# Exploring a minibinder for the PLK3 POLO box domain

The starting design is a 71-residue minibinder whose three helices lie against the POLO box domain of mouse serine/threonine-protein kinase PLK3.

Target: LLLQWVKTDQALLMLFSDGTVQVNFYGDHTKLILSGWEPLLVTFVARNRSACTYLASHLRQLGCSPDLRQRLRYALRLLRDQSP

Starting design: DELEERVEEAEEIIEELREGRLGDFDPEDKKWIIKQFEGFIEAAEKYSKREIERILRRAQRRIKRWLELLA

The predicted pose of the binder on its target:
């Protein structure tokens, strides 16, 4: 169930009742999905709808592509700004 | 009422999506997003403001895990 959202000039971020966050980026038709429960998973869905899922702890320890890191930082910034 | 303002915003977002004024989405993505906002509007009619706020606060606490892990 959708509970909250952030509409920006670049993306639509959606927060769901199970804690899942989905960000749809307008210009390139890509998506970033952050799981609402453990294990914390990051899923990136490319324009062609291929999806890659990563364990968040592995991204922290091993790093990730600059593009994925940029998108994650953007999503986390939006979430931080929405936090009371 | 803050909940009523959020319902109005949700209705406007649905209209913007249908008219192509909010982003450039694939038709399937647009349909899915509209369904989510319609789900919020239905929930706002079914549940009290306090119930929605309680569920929202629970979801927001889970977000803190993301901020702590990746921020």
């Amino acid at each position: 169930l959708l509970l909250q959202w952030v509409k920006t000039d670049q993306a639509l971020l959606m927060l769901f009742s199970d804690g899942t966050v989905q960000v749809n980026f307008y210009g390139d038709h890509t998506k970033l999905i952050l799981s609402g429960w453990e294990p914390l998973l990051v899923t990136f869905v490319a324009r062609n709808r291929s999806a890659c899922t990563y364990l968040a702890s592995h991204l922290r320890q091993l790093g990730c592509s600059p593009d994925l890191r940029q998108r994650l930082r953007y999503a986390l910034r939006l979430l931080r700004d929405q936090s009371p | 009422d803050e909940l009523e303002e959020r319902v109005e915003e949700a209705e406007e977002i649905i209209e913007e999506l249908r008219e192509g004024r909010l982003g450039d989405f694939d038709p399937e993505d647009k349909k899915w997003i509209i369904k989510q906002f319609e789900g919020f509007i239905e929930a706002a009619e079914k549940y009290s403001k306090r119930e929605i706020e309680r569920i929202l606060r629970r979801a927001q606490r889970r977000i803190k895990r993301w901020l702590e892990l990746l921020a």

Binder helix 1 sits beside target W5 and K7, and the following loop passes target Y26 and H29. Helix 2 covers nonpolar strand residues, including target L2, L12 and M14, while helix 3 runs from target L3 toward the target's helices. All structures and effects here come from comparing computed predictions, not from measurement. Each round mutates the working design, the best one so far.

## Round 1: D24->T/L56->H/R65->H

Problem: Do these mutations weaken or strengthen predicted binding?

Solution: They weaken it, so the starting design stays. In helix 3, H56 hydrogen-bonds to target Q4 but loses leucine's contact with target L3, and H65 replaces a salt bridge to target E38 with a hydrogen bond. Loop residue T24 keeps only its backbone bond to target H29. Lost nonpolar contact and charge pairing may both contribute.

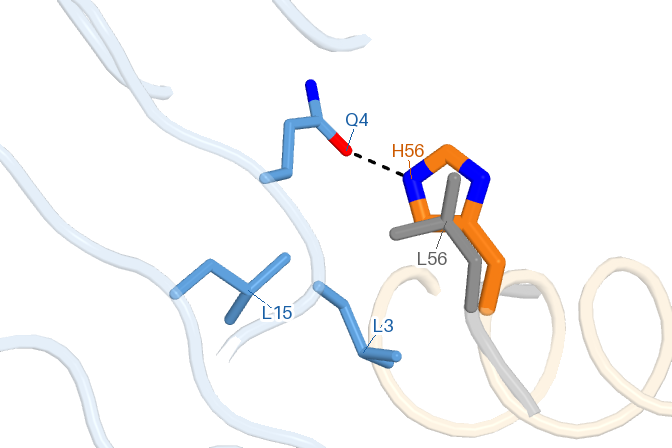
L56->H beside target L3, Q4 and L15, with the old side chain gray, the new one orange and target residues blue. The close-ups each come from a single predicted structure, whose polar contacts are dashed; the text goes by what most predictions agree on, which may be fewer bonds.

## Round 2: I33->S/F37->I

Problem: Would this pair be a gain or a loss for modelled binding?

Solution: A large loss, and it is discarded. Small, polar S33 hardly reaches the target, where isoleucine rested on L12 and M14. Binder I37 retains target L2 but loses W5 and L12. Shrinking both side chains probably hollows out the nonpolar face of helix 2.

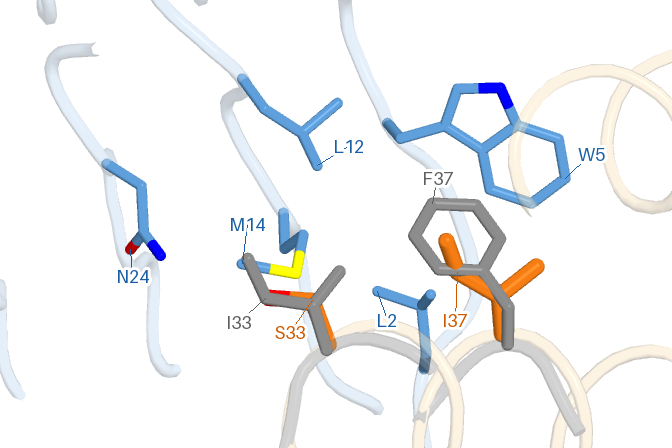
I33->S/F37->I among target L2, W5, L12, M14 and N24.

## Round 3: D26->E/I63->A

Problem: With these mutations, would the binder be expected to hold the target more firmly?

Solution: Yes, more firmly, and both join the working design. Loop residue E26 keeps target H29 but loses the salt bridge to target R49. In helix 3, A63 only grazes target L15 and L79, while nearby R65 gains a hydrogen bond to the backbone of target G36. Alanine may let the helix settle better, though the contacts offer no clear explanation.

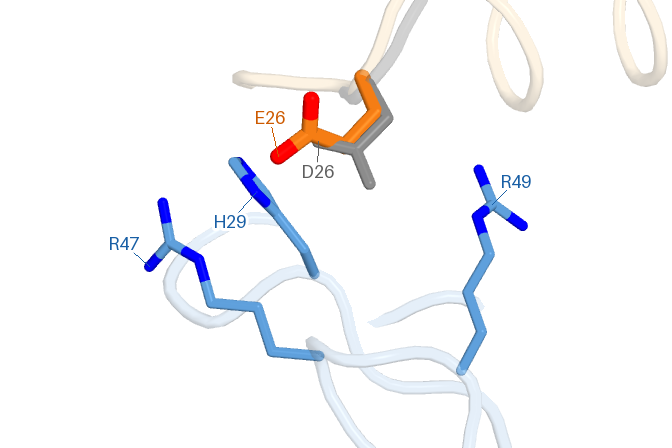
D26->E near target H29, R47 and R49.

## Round 4: I33->L/F40->L/R65->Y

Problem: Does this set reduce predicted affinity?

Solution: No, affinity seems steady, and the working design stands. Binder L33 keeps only target M14, binder L40 keeps only target W5, and Y65 makes no lasting contact. The leucines may preserve enough nonpolar character on helix 2, with F37 still in place.

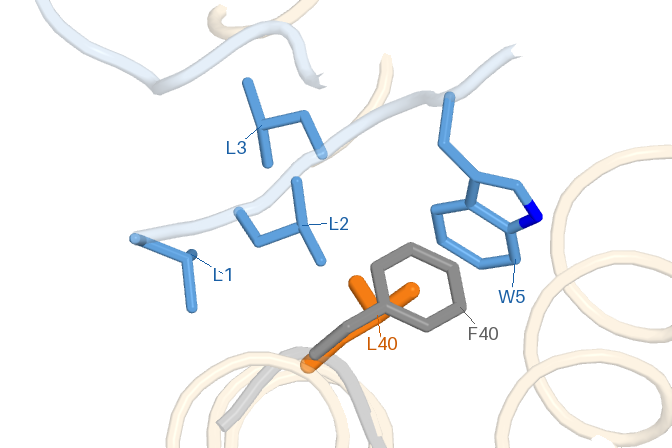
F40->L beside target L1, L2, L3 and W5.

## Round 5: R6->M/E9->D

Problem: Is computed binding weaker or stronger with this pair?

Solution: Neither, and the pair is not kept. In helix 1, M6 trades a hydrogen bond to the backbone of target L3 for contact with target W5. The shorter D9 still hydrogen-bonds to that tryptophan, so the changes plausibly balance.

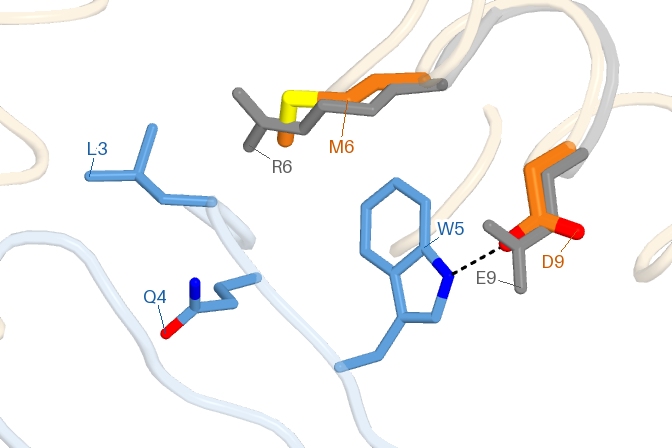
R6->M/E9->D near target L3, Q4 and W5.

## Round 6: E26->D/K30->V/A63->M

Problem: Would predicted binding gain or lose from these mutations?

Solution: It loses, so they are dropped. Yet D26 restores the salt bridge to target R49, and M63 lies against target L15, V21 and L79. Binder position 30, in helix 2, has no stable contact either way. Together with round 3, this hints that bulk at 63 is unwelcome, although neither round isolates it.

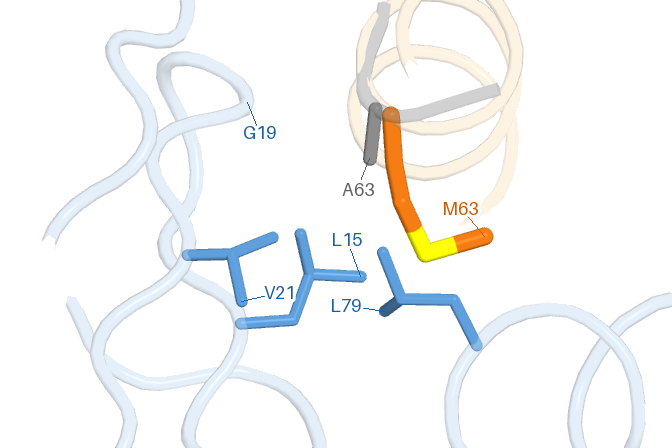
A63->M among target L15, G19, V21 and L79.

## Round 7: E16->K/D24->L/L69->E

Problem: Would the modelled binder grip more firmly with this set?

Solution: No, less firmly, and the set is left behind. In helix 1, K16 loses the salt bridge to target K7, as reversing a charge would suggest. Loop residue L24 meets target Y26, but binder L22 loses target K7 and Y26. These losses may outweigh the new salt bridge from E69, in helix 3, to target R60.

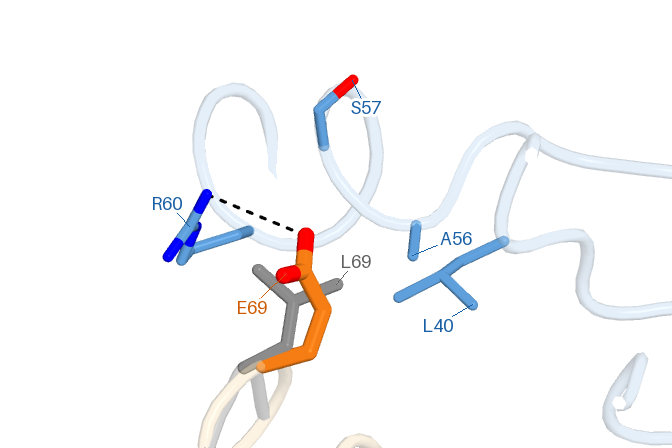
L69->E beside target L40, A56, S57 and R60.

## Round 8: E26->D/W66->I

Problem: Does this pair lower computed affinity?

Solution: No, it seems unchanged, and the working design stays. Binder D26 again pairs with target R49. In helix 3, W66 fills a broad site including target L34, L40, V42 and A56 and bonds to the backbone of target S35. Isoleucine touches only target V21, L34 and L40, but being nonpolar may be enough.

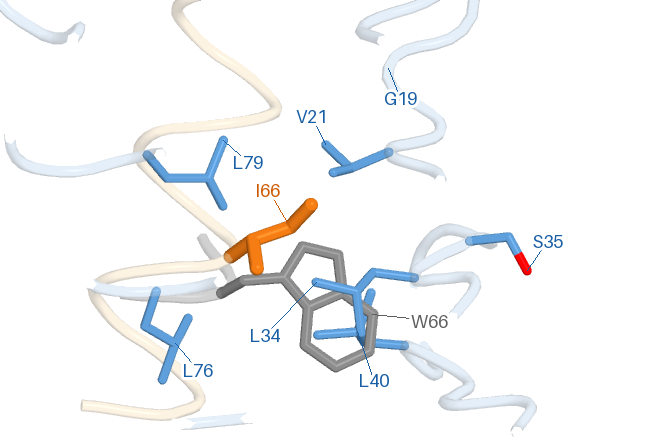
W66->I among target V21, L34, S35 and L40.

## Round 9: E26->K/Q60->Y/L67->Q

Problem: Do these mutations strengthen or weaken modelled binding?

Solution: They weaken it and are not carried forward. Binder K26 brings positive charge close to target R49, which loses its salt bridges to binder E28 and D29. In helix 3, Y60 trades a hydrogen bond to target Q4 for contact with target L15, L79 and Q82. Polar Q67 bonds to the backbone of target L76 but gives up leucine's packing there. Repulsion is one plausible cause.

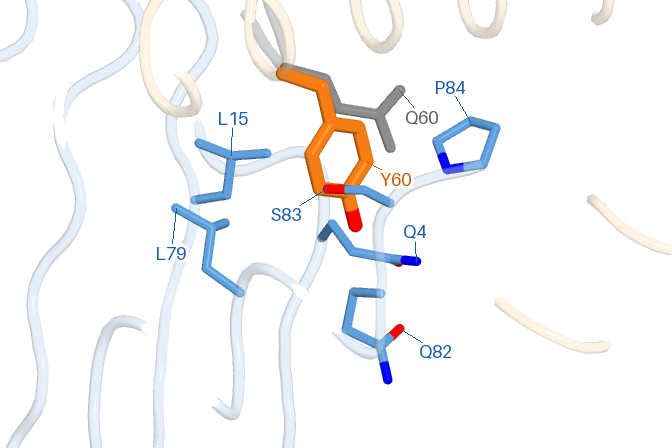
Q60->Y near target Q4, L15, L79 and Q82.

## Round 10: D24->Y/I33->Y/F37->M

Problem: Is this set a gain or a loss for predicted binding?

Solution: A loss, so the working design stands. Binder Y33 gains a hydrogen bond to target N24, but both it and M37 lose target L12. In the loop, Y24 touches target H29 without the former backbone bond. As in round 2, replacing F37 and withdrawing helix 2 from target L12 may be costly.

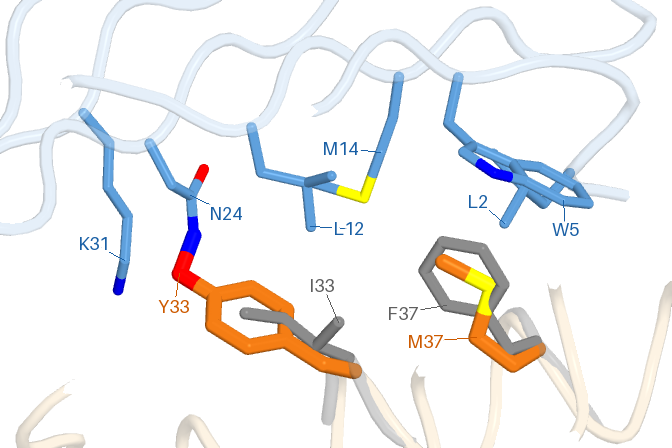
I33->Y/F37->M among target L2, W5, L12, M14 and N24.

## Round 11: I33->Q/I55->M

Problem: Given this pair, would the binder be expected to hold on more firmly?

Solution: Yes, slightly, and both mutations are kept. Binder Q33 exchanges packing against target L12 and M14 for a hydrogen bond to target N24. In helix 3, position 55 shifts from target L3 and S17 to L1. Glutamine may suit this polar edge, being longer than serine and slimmer than tyrosine, but M55 could share the credit.

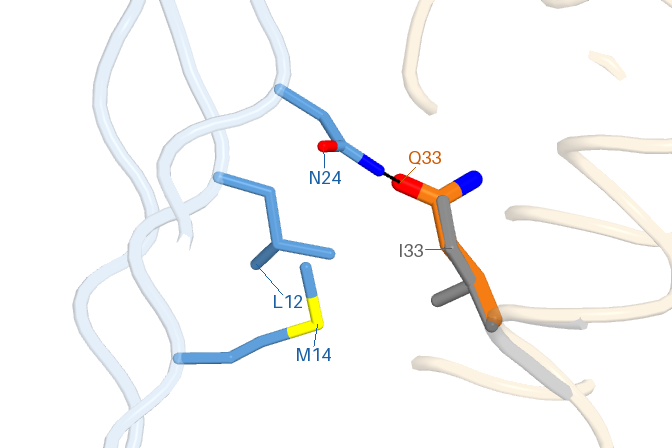
I33->Q beside target L12, M14 and N24.

## Round 12: R62->L/E68->D

Problem: Do these helix 3 mutations reduce modelled affinity?

Solution: No, it seems steady, and neither is adopted. Binder L62 keeps target G19 but loses target W37 and a bond to the G36 backbone. Binder position 68 has no lasting contact before or after. A new bond from binder R58 to the backbone of target S17 may compensate.

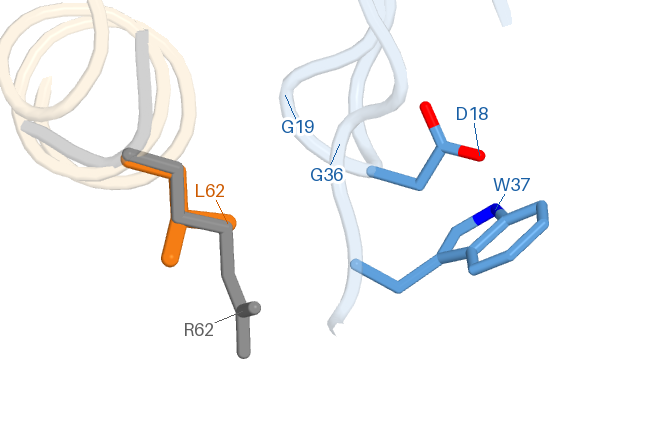
R62->L near target D18, G19, G36 and W37.

## Round 13: D1->M/I13->T/K31->E

Problem: Does predicted binding weaken or strengthen with this set?

Solution: It strengthens slightly, and all three enter the working design. In helix 1, T13 gives up contact with target W5, and its hydroxyl hydrogen-bonds to target K7. Binder Q33 also gains contact with target L12. Binder positions 1 and 31 make no stable target contact, so the new bond is a tempting but unproven explanation.

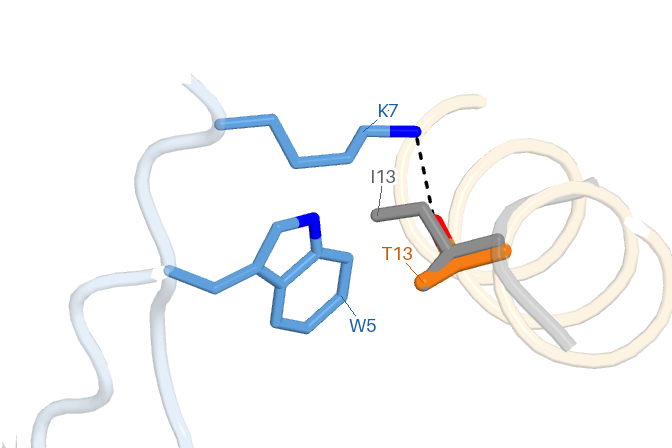
I13->T beside target W5 and K7.

## Round 14: E9->Y/L22->F

Problem: Would this pair mean a gain or a loss in computed binding?

Solution: Neither one, so it is set aside. Binder Y9 still rests on target W5 and K7 but loses the hydrogen bond to W5. Loop residue F22 keeps target K7 and Y26 and adds L12. Extra nonpolar contact may simply offset the lost bond.

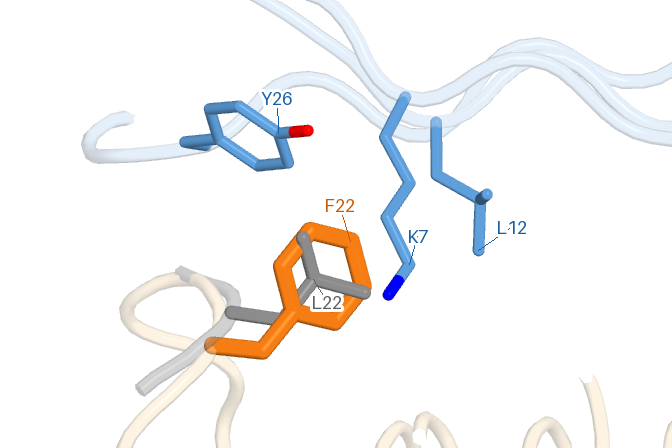
L22->F among target K7, L12 and Y26.

## Round 15: E9->D/G23->W/L67->W

Problem: Would the predicted hold be firmer with these mutations?

Solution: No, less firm, and they are discarded. Binder D9 adds a salt bridge to target K7, and W67 touches target L76 and R80 just as leucine does. Loop residue W23 takes over target K7 and Y26 from binder L22. Replacing flexible glycine may strain the loop, though the contacts leave the cause open.

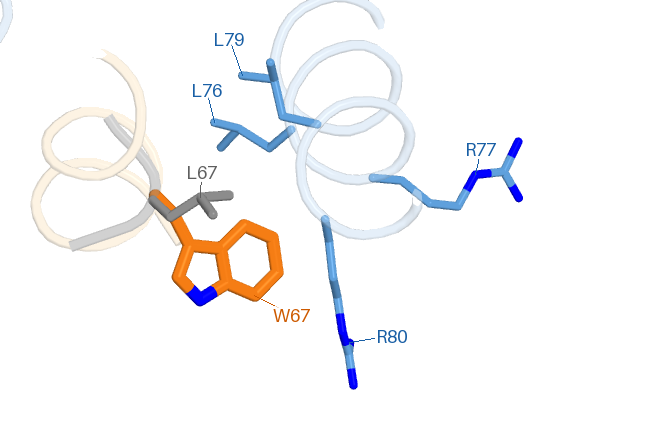
L67->W near target L76, R77, L79 and R80.

## Round 16: R6->M/E9->D/W66->K

Problem: Does this set reduce expected affinity?

Solution: Yes, affinity seems to fall, and the working design stays. Binder M6 loses its bond to target L3, while D9 pairs with target K7. Binder K66 bonds to the backbones of target G19 and S35 but places a charge among target V21, L34 and L40. Since R6->M/E9->D is neutral on the earlier design in round 5, lysine is the likeliest cause.

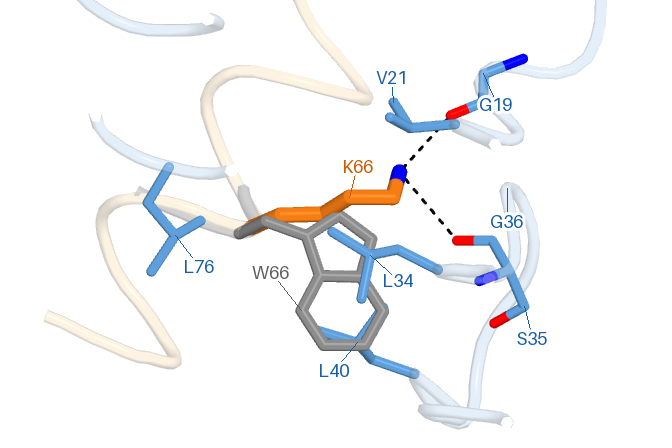
W66->K among target G19, V21, L34, S35 and L40.

## The final design

The best design carries D1->M/I13->T/D26->E/K31->E/I33->Q/I55->M/I63->A, from rounds 3, 11 and 13. Its predicted binding is far better than that of the starting design, and its interface is modelled with confidence.

Final design: MELEERVEEAEETIEELREGRLGDFEPEDKEWQIKQFEGFIEAAEKYSKREIERMLRRAQRRAKRWLELLA

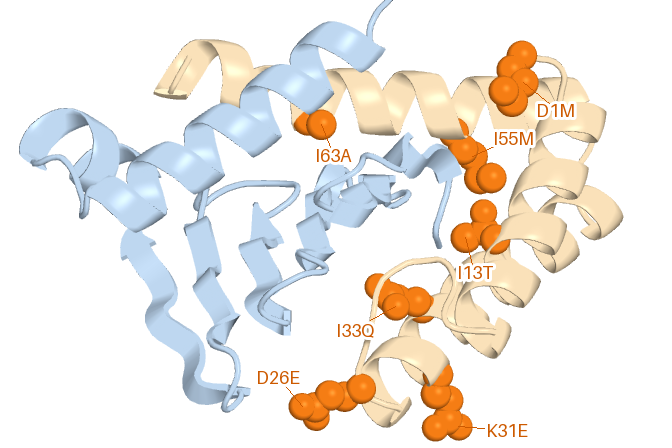
The whole final complex, with the target pale blue, the binder pale orange and side chains that differ from the start as orange spheres.

## What this target wants

The predictions favor nonpolar contact from two helices. In helix 2, W32, F37 and F40 cover target L2, L3, W5, L12, M14 and F16. In helix 3, W66, L67 and L69 meet target L34, L40, A56 and L76. Leucine at binder position 40 and isoleucine at 66 appear tolerated, and alanine looks preferable to bulk at 63.

Around these patches, the favored design makes polar contacts: binder T13 and E16 with target K7, binder Q33 with target N24, and acidic binder E28 and D29 with target R49.

Because mutations come in groups, the cautions are inferences. The predictions argue against replacing binder F37, especially while shrinking 33, against positive charge at 16, 26 or 66, and against loop mutations that pull binder L22 away from target K7 and Y26.